Interviewer: The target is cytochrome c from Alloacidobacterium: MMNCLRMFTVPRNLMIAALGALVFLTAGPAARSQTAPSTDAAGTFKSKCAVCHGADGAGTALGTRMHAPDLRSKEVQDQTPEALTKVITSGKNNMPAFGNRLDKDQIQKLVDYVKTLHTDSGAK

The starting nanobody, numbered sequentially, is: QVQLVESGGGLVQAGGSLRLSCAASRSDVIVLLMGWYRQAPGKQRELVADILANGDAGYADSVKGRFTIARDNAKNTAYLQMNSLKPEDTAVYYCNAHILDDIYESLWGQGTQVTVSS

The two are predicted to dock like this:
């Protein structure tokens, strides 16, 4: 039995391109800088702190196992910058000390970042 | 790069004992939590025991009173003492460690076979 090749159909919505210059955008290589540790406070928090504290400071399963406090809580947010600096530098309970891994400027920026984490942001 | 070095498995008679060890290959990293999971054939991997740097240990109900976990923080090494072994303890035992260096990693050992014959 004869196999019929059906007529070639042009796709629907074919526009007859009159003398339009169709410029195909060349996709250059998207070279993105992949820096595992970030130099800003948000990136440092994500890479070193969020595993226990969560990206929003609310905590994680690992942080709960380690008895980490909610960073957005009044208990944490009412602490002075100096008290938070001491905790990050020297450690406390199950939180490790970062004084040998981060310099003073990085720790100060982390303290400022932690102070931006408020419980009320999660409510509304 | 940190690796976990496991040892101590094998074949033992029911009622016997084994001691597993798991060492992080570097002592200059922060080990947040270390422990063991196990997986018997056809079963899901389950937590057996874990331990924090301060010695706070947790155990699965099925091993409480028979297994003891300890750690040596100077060597970044954990030990699982397994006493009064039962055929039901037969599994591959996987060390897990939560490591913080420049970045956080959850690392797994290659697994250690424990076989308890009746």
């Amino acid at each position: 039995m004869m196999n019929c090749l059906r007529m070639f159909t042009v796709p629907r919505n074919l526009m007859i391109a009159a003398l339009g210059a169709l410029v195909f955008l060349t996709a250059g290589p998207a070279a993105r800088s992949q820096t595992a540790p970030s130099t800003d406070a948000a990136g440092t928090f994500k890479s070193k702190c969020a595993v226990c504290h969560g990206a929003d400071g609310a905590g994680t399963a690992l942080g709960t196992r380690m008895h980490a406090p909610d960073l957005r809580s009044k208990e944490v947010q009412d602490q002075t910058p100096e008290a938070l600096t001491k905790v990050i530098t020297s450690g406390k309970n199950n939180m490790p000390a970062f004084g040998n891994r981060l310099d003073k400027d990085q720790i100060q920026k982390l303290v400022d970042y932690v102070k931006t984490l408020h419980t009320d942001s999660g409510a509304k | 790069q940190v690796q976990l070095v496991e040892s101590g498995g094998g074949l033992v008679q029911a009622g016997g004992s084994l001691r597993l060890s798991c060492a992080a290959s570097r002592s200059d990293v922060i080990v947040l939590l270390m422990g063991w999971y196990r997986q018997a054939p056809g079963k899901q991997r389950e937590l057996v025991a874990d331990i924090l740097a301060n010695g706070d240990a947790g155990y699965a109900d099925s091993v409480k009173g028979r297994f003891t976990i300890a750690r040596d923080n100077a060597k970044n090494t954990a030990y699982l003492q397994m006493n009064s072994l039962k055929p039901e303890d037969t599994a591959v035992y996987y060390c897990n460690a939560h490591i913080l260096d420049d970045i956080y990693e959850s690392l797994w050992g290659q697994g250690t076979q424990v076989t308890v014959s009746s």

Designer: Every structure and binding effect here comes from computation rather than measurement.

Interviewer: Should H to N at position 98, together with Y to H at 104, be considered a gain-of-binding variant?

Designer: No, predicted binding falls sharply. In CDR3, H98 and Y104 both rest against the target's helical L62, and Y104 also covers its V51. The variant cannot be placed reliably on the target. Smaller, polar side chains may cover this hydrophobic patch poorly, though neither change can be blamed alone.

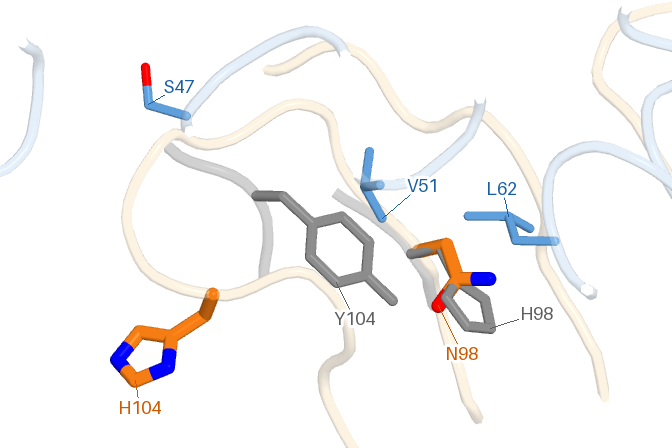
H to N at 98 and Y to H at 104, overlaid on the earlier pose near target S47, V51 and L62, with old side chains gray, new ones orange and target residues blue. These views use one predicted model apiece and draw its polar contacts as dashes; a bond that most other predictions lack is treated as absent in the text.

Interviewer: Say we engineer D to G at position 102. Gain, loss, or no real change?

Designer: A large predicted loss. This CDR3 residue makes a backbone hydrogen bond to the target's K48 either way, so the contacts don't explain it. Glycine may leave the loop too flexible.

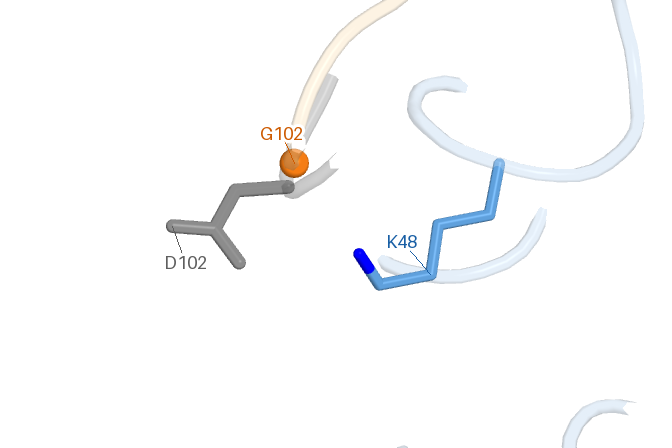
D to G at 102, near target K48.

Interviewer: Is L to F at position 32 bad news for binding?

Designer: Yes, modelled binding suffers badly. L32 in CDR1 lies against the target's M66 and P96. Phenylalanine keeps both and reaches its V51 too, but the rigid ring may fit less comfortably. More contact need not mean a better fit.

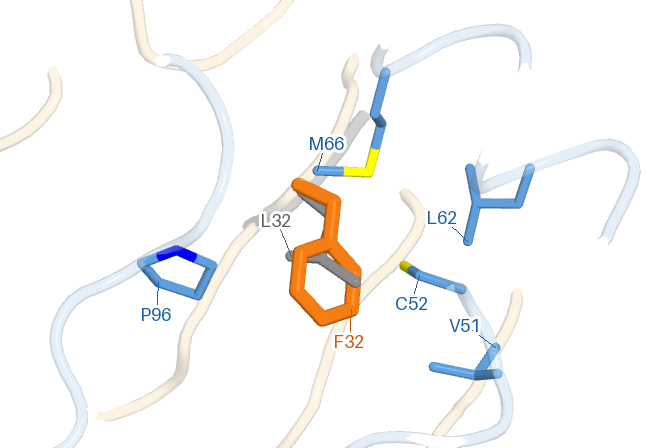
L to F at 32, among target V51, C52, L62, M66 and P96.

Interviewer: What does L to F at position 33 do to affinity?

Designer: It lowers predicted affinity greatly. L33 in CDR1 touches the target's L62 and R65, while phenylalanine keeps only L62. The binder's N54 gains contact with target N94, but its D56 loses all bonds to target R65 and H67. The ring probably disturbs the arrangement around that arginine.

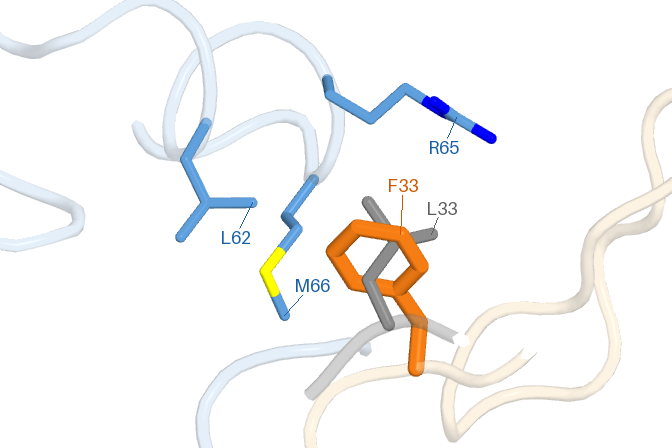
L to F at 33, beside target L62, R65 and M66.

Interviewer: Would I to W at position 51 count as a gain?

Designer: No, it is predicted to lose binding. I51 in CDR2 only grazes the target's R65, and tryptophan makes no lasting contact. The binder's N54 rearranges against target N94, and its D56 loses both bonds to R65, suggesting that the bulk distorts the loop. The starting sequence remains the working design.

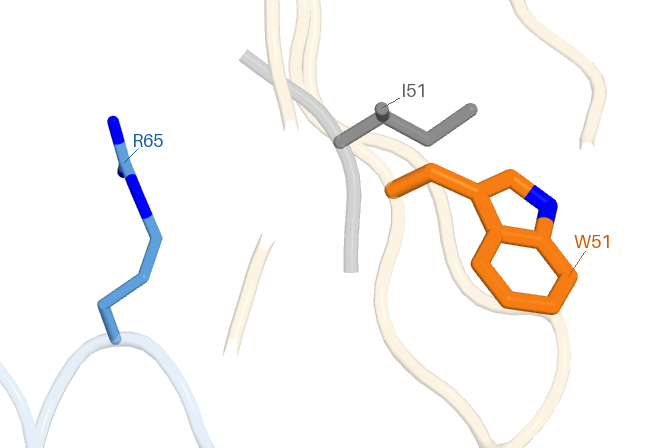
I to W at 51, near target R65.

Interviewer: Suppose we put in G to Q at position 58. Which way does binding go?

Designer: A predicted gain. Glycine at this CDR2 position hardly reaches the target's R65, whereas glutamine lies against it, plausibly filling an empty space beside the long arginine side chain. Q58 enters the working design.

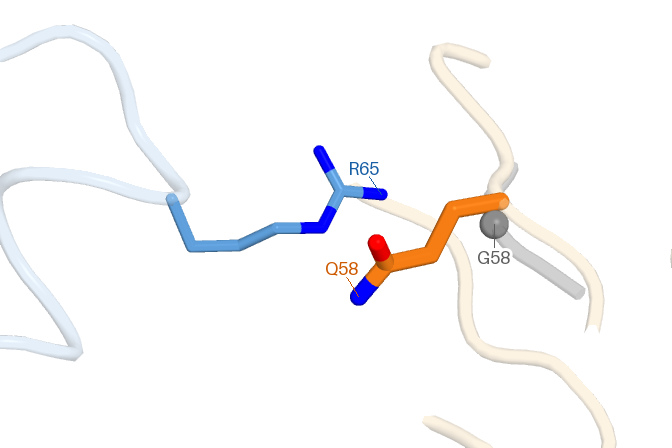
G to Q at 58, beside target R65.

Interviewer: Is A to P at position 53, with I to G at 103, bad news?

Designer: No, good news: computed binding rises. A53 in CDR2 has no stable contact, but proline meets the target's M66 and N94 and may stiffen the loop. Position 103 in CDR3 just brushes target S47 either way. The binder's N54 trades its hydrogen bond to N94 for a backbone one and closer contact, and its L100 reaches target K48, while its D56 and D101 lose their salt bridges. Both changes carry forward, and the credit can't be divided.

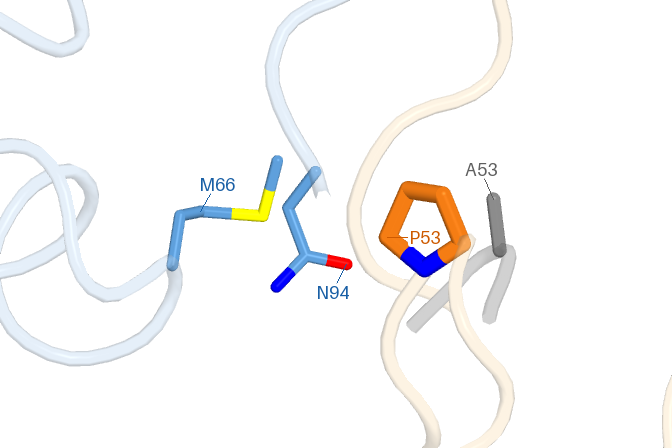
A to P at 53, beside target M66 and N94.

Interviewer: How does I to E at position 30 affect affinity?

Designer: It lowers it in the prediction. I30 in CDR1 sits against the target's P96 and R101. Glutamate might seem a natural partner for arginine, yet it keeps only P96. The binder's D101 regains its salt bridge to R101, but that apparently doesn't repay the lost hydrophobic contact.

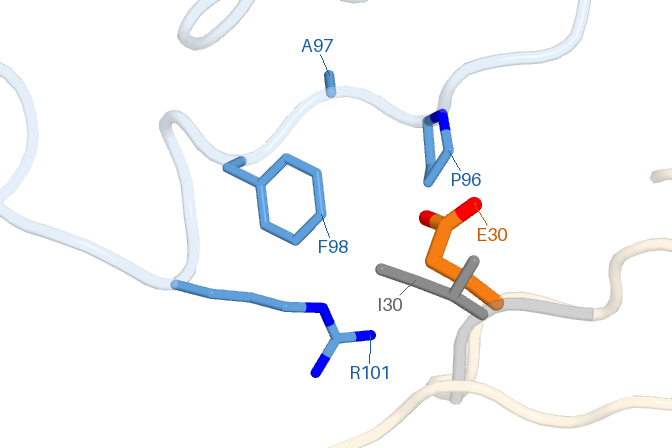
I to E at 30, near target P96, A97, F98 and R101.

Interviewer: Should L to T at position 52 be considered a gain-of-binding variant?

Designer: Yes, it is expected to gain binding. Threonine keeps leucine's contacts from CDR2 to the target's R65, M66 and N94, and adds a hydrogen bond to N94. The binder's N54 recovers its earlier hydrogen bond to N94, and its D56 the salt bridge to R65. A compact side chain with a hydroxyl seems to suit this partly polar spot, and T52 joins the working design.

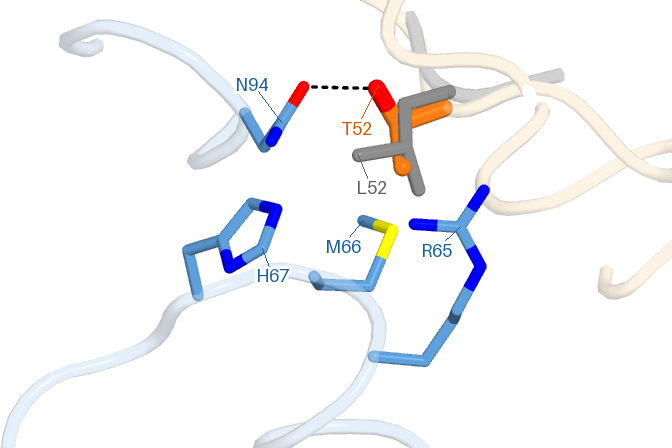
L to T at 52, among target R65, M66, H67 and N94.

Interviewer: Say we try G to A at position 103. Gain, loss, or neither?

Designer: No real change is predicted. Both residues only skim the target's S47, so an extra methyl seems to matter little here. Glycine stays.

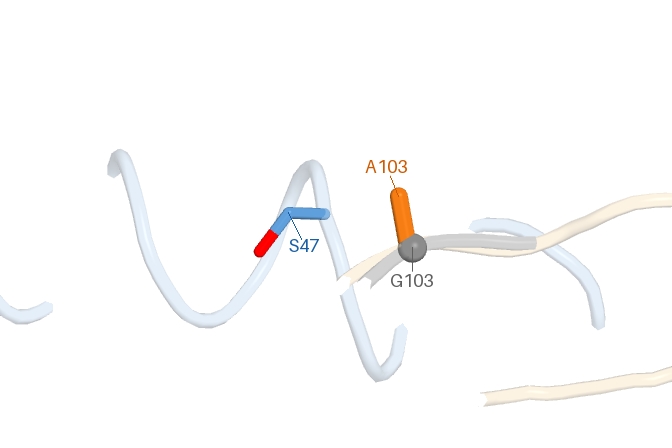
G to A at 103, near target S47.

Interviewer: Does D to G at position 50 spell trouble?

Designer: Yes, predicted binding suffers. D50 in CDR2 forms a salt bridge with the target's R65. Glycine loses it, and the binder's D56 loses its own bridge too. The two aspartates probably hold the arginine in place together.

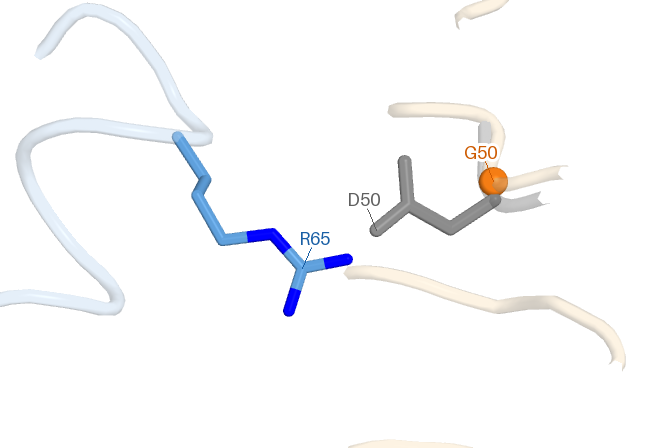
D to G at 50, near target R65.

Interviewer: What does I to P at position 51 do to affinity?

Designer: It lowers modelled affinity steeply. Little direct contact is at stake, just a light touch on the target's R65. However, the binder's L33 comes away from target L62 and R65, and its T52 from M66. New contacts from binder I30 to target F98, and binder P53 to target H67, don't compensate. Proline lacks a backbone NH and likely disrupts the strand supporting CDR2.

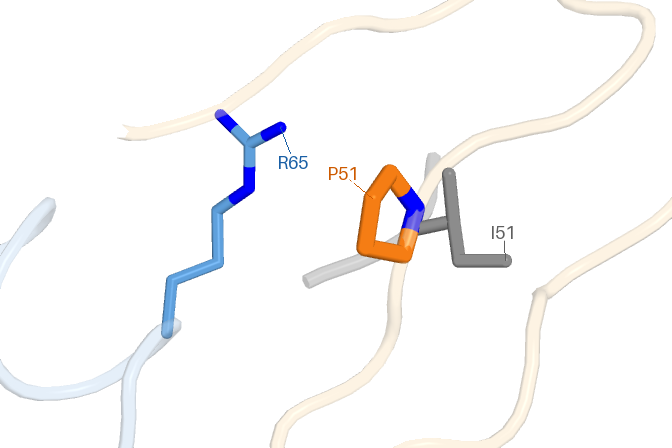
I to P at 51, near target R65.

Interviewer: Would I to V at that position be a gain?

Designer: No, predicted binding is neutral. Valine grazes the target's R65 just as isoleucine does. Taken with tryptophan and proline, this suggests a structural position that needs a modest, branched hydrophobic residue. I51 stays.

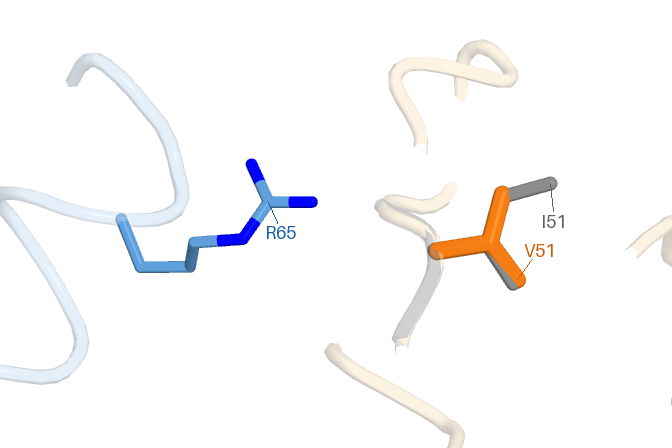
I to V at 51, with the old binder overlaid on the new pose near target R65.

Interviewer: Say we combine T to V at position 52 with L to R at 100. Gain, loss, or no real change?

Designer: A large computed loss. Valine keeps threonine's packing but cannot hydrogen-bond to the target's N94, and the binder's N54 also loses one bond there. In CDR3, arginine gives up leucine's contact with target F98 to lie against K48 and bond to its backbone, while the binder's D102 loses its bond to K48. Either change could be responsible, and neither is kept.

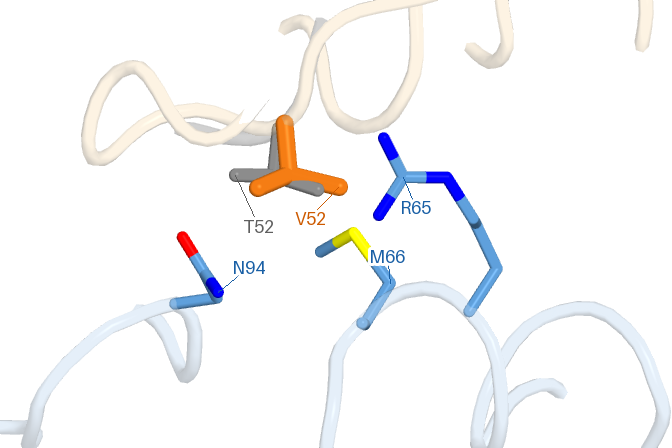
T to V at 52, beside target R65, M66 and N94.

Interviewer: Is D to N at position 28 bad news?

Designer: No, the prediction is neutral. This CDR1 residue's hydrogen bond to the target's R101 involves the backbone and survives, so the charge appears dispensable. The binder's I30 also reaches target F98, without clear benefit. D28 stays.

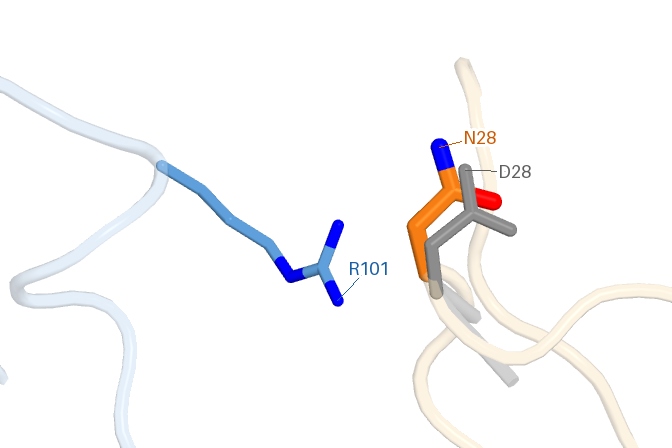
D to N at 28, near target R101.

Interviewer: Which design comes out best?

Designer: The one carrying T52, P53, Q58 and G103, with a confidently modelled interface and far better predicted binding than the start: QVQLVESGGGLVQAGGSLRLSCAASRSDVIVLLMGWYRQAPGKQRELVADITPNGDAQYADSVKGRFTIARDNAKNTAYLQMNSLKPEDTAVYYCNAHILDDGYESLWGQGTQVTVSS

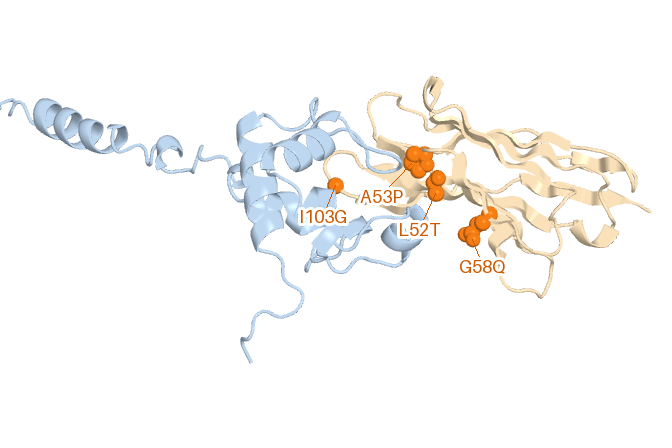
The final complex, with the target pale blue, the binder pale orange and side chains differing from the start as orange spheres.

Interviewer: So what does this target want from a binder?

Designer: The predictions favor surrounding the target's R65 with acidic residues at binder positions 50 and 56, and glutamine at 58. The target's N94 suits hydrogen-bonding partners, T52 and N54, with P53 alongside, though proline's benefit is seen only together with G103.

Against the target's L62, M66 and P96, they favor aliphatic side chains: binder I30, L32 and L33. In CDR3, they favor keeping H98 and Y104 over the target's L62 and V51 patch, L100 against its F98, and the backbone bonds from D101 and D102 to its K48.

Binder positions 28 and 103 tolerate conservative swaps, and 51 accepts isoleucine or valine. The predictions disfavor phenylalanine at 32 or 33, glutamate at 30, glycine at 50 or 102, and tryptophan or proline at 51.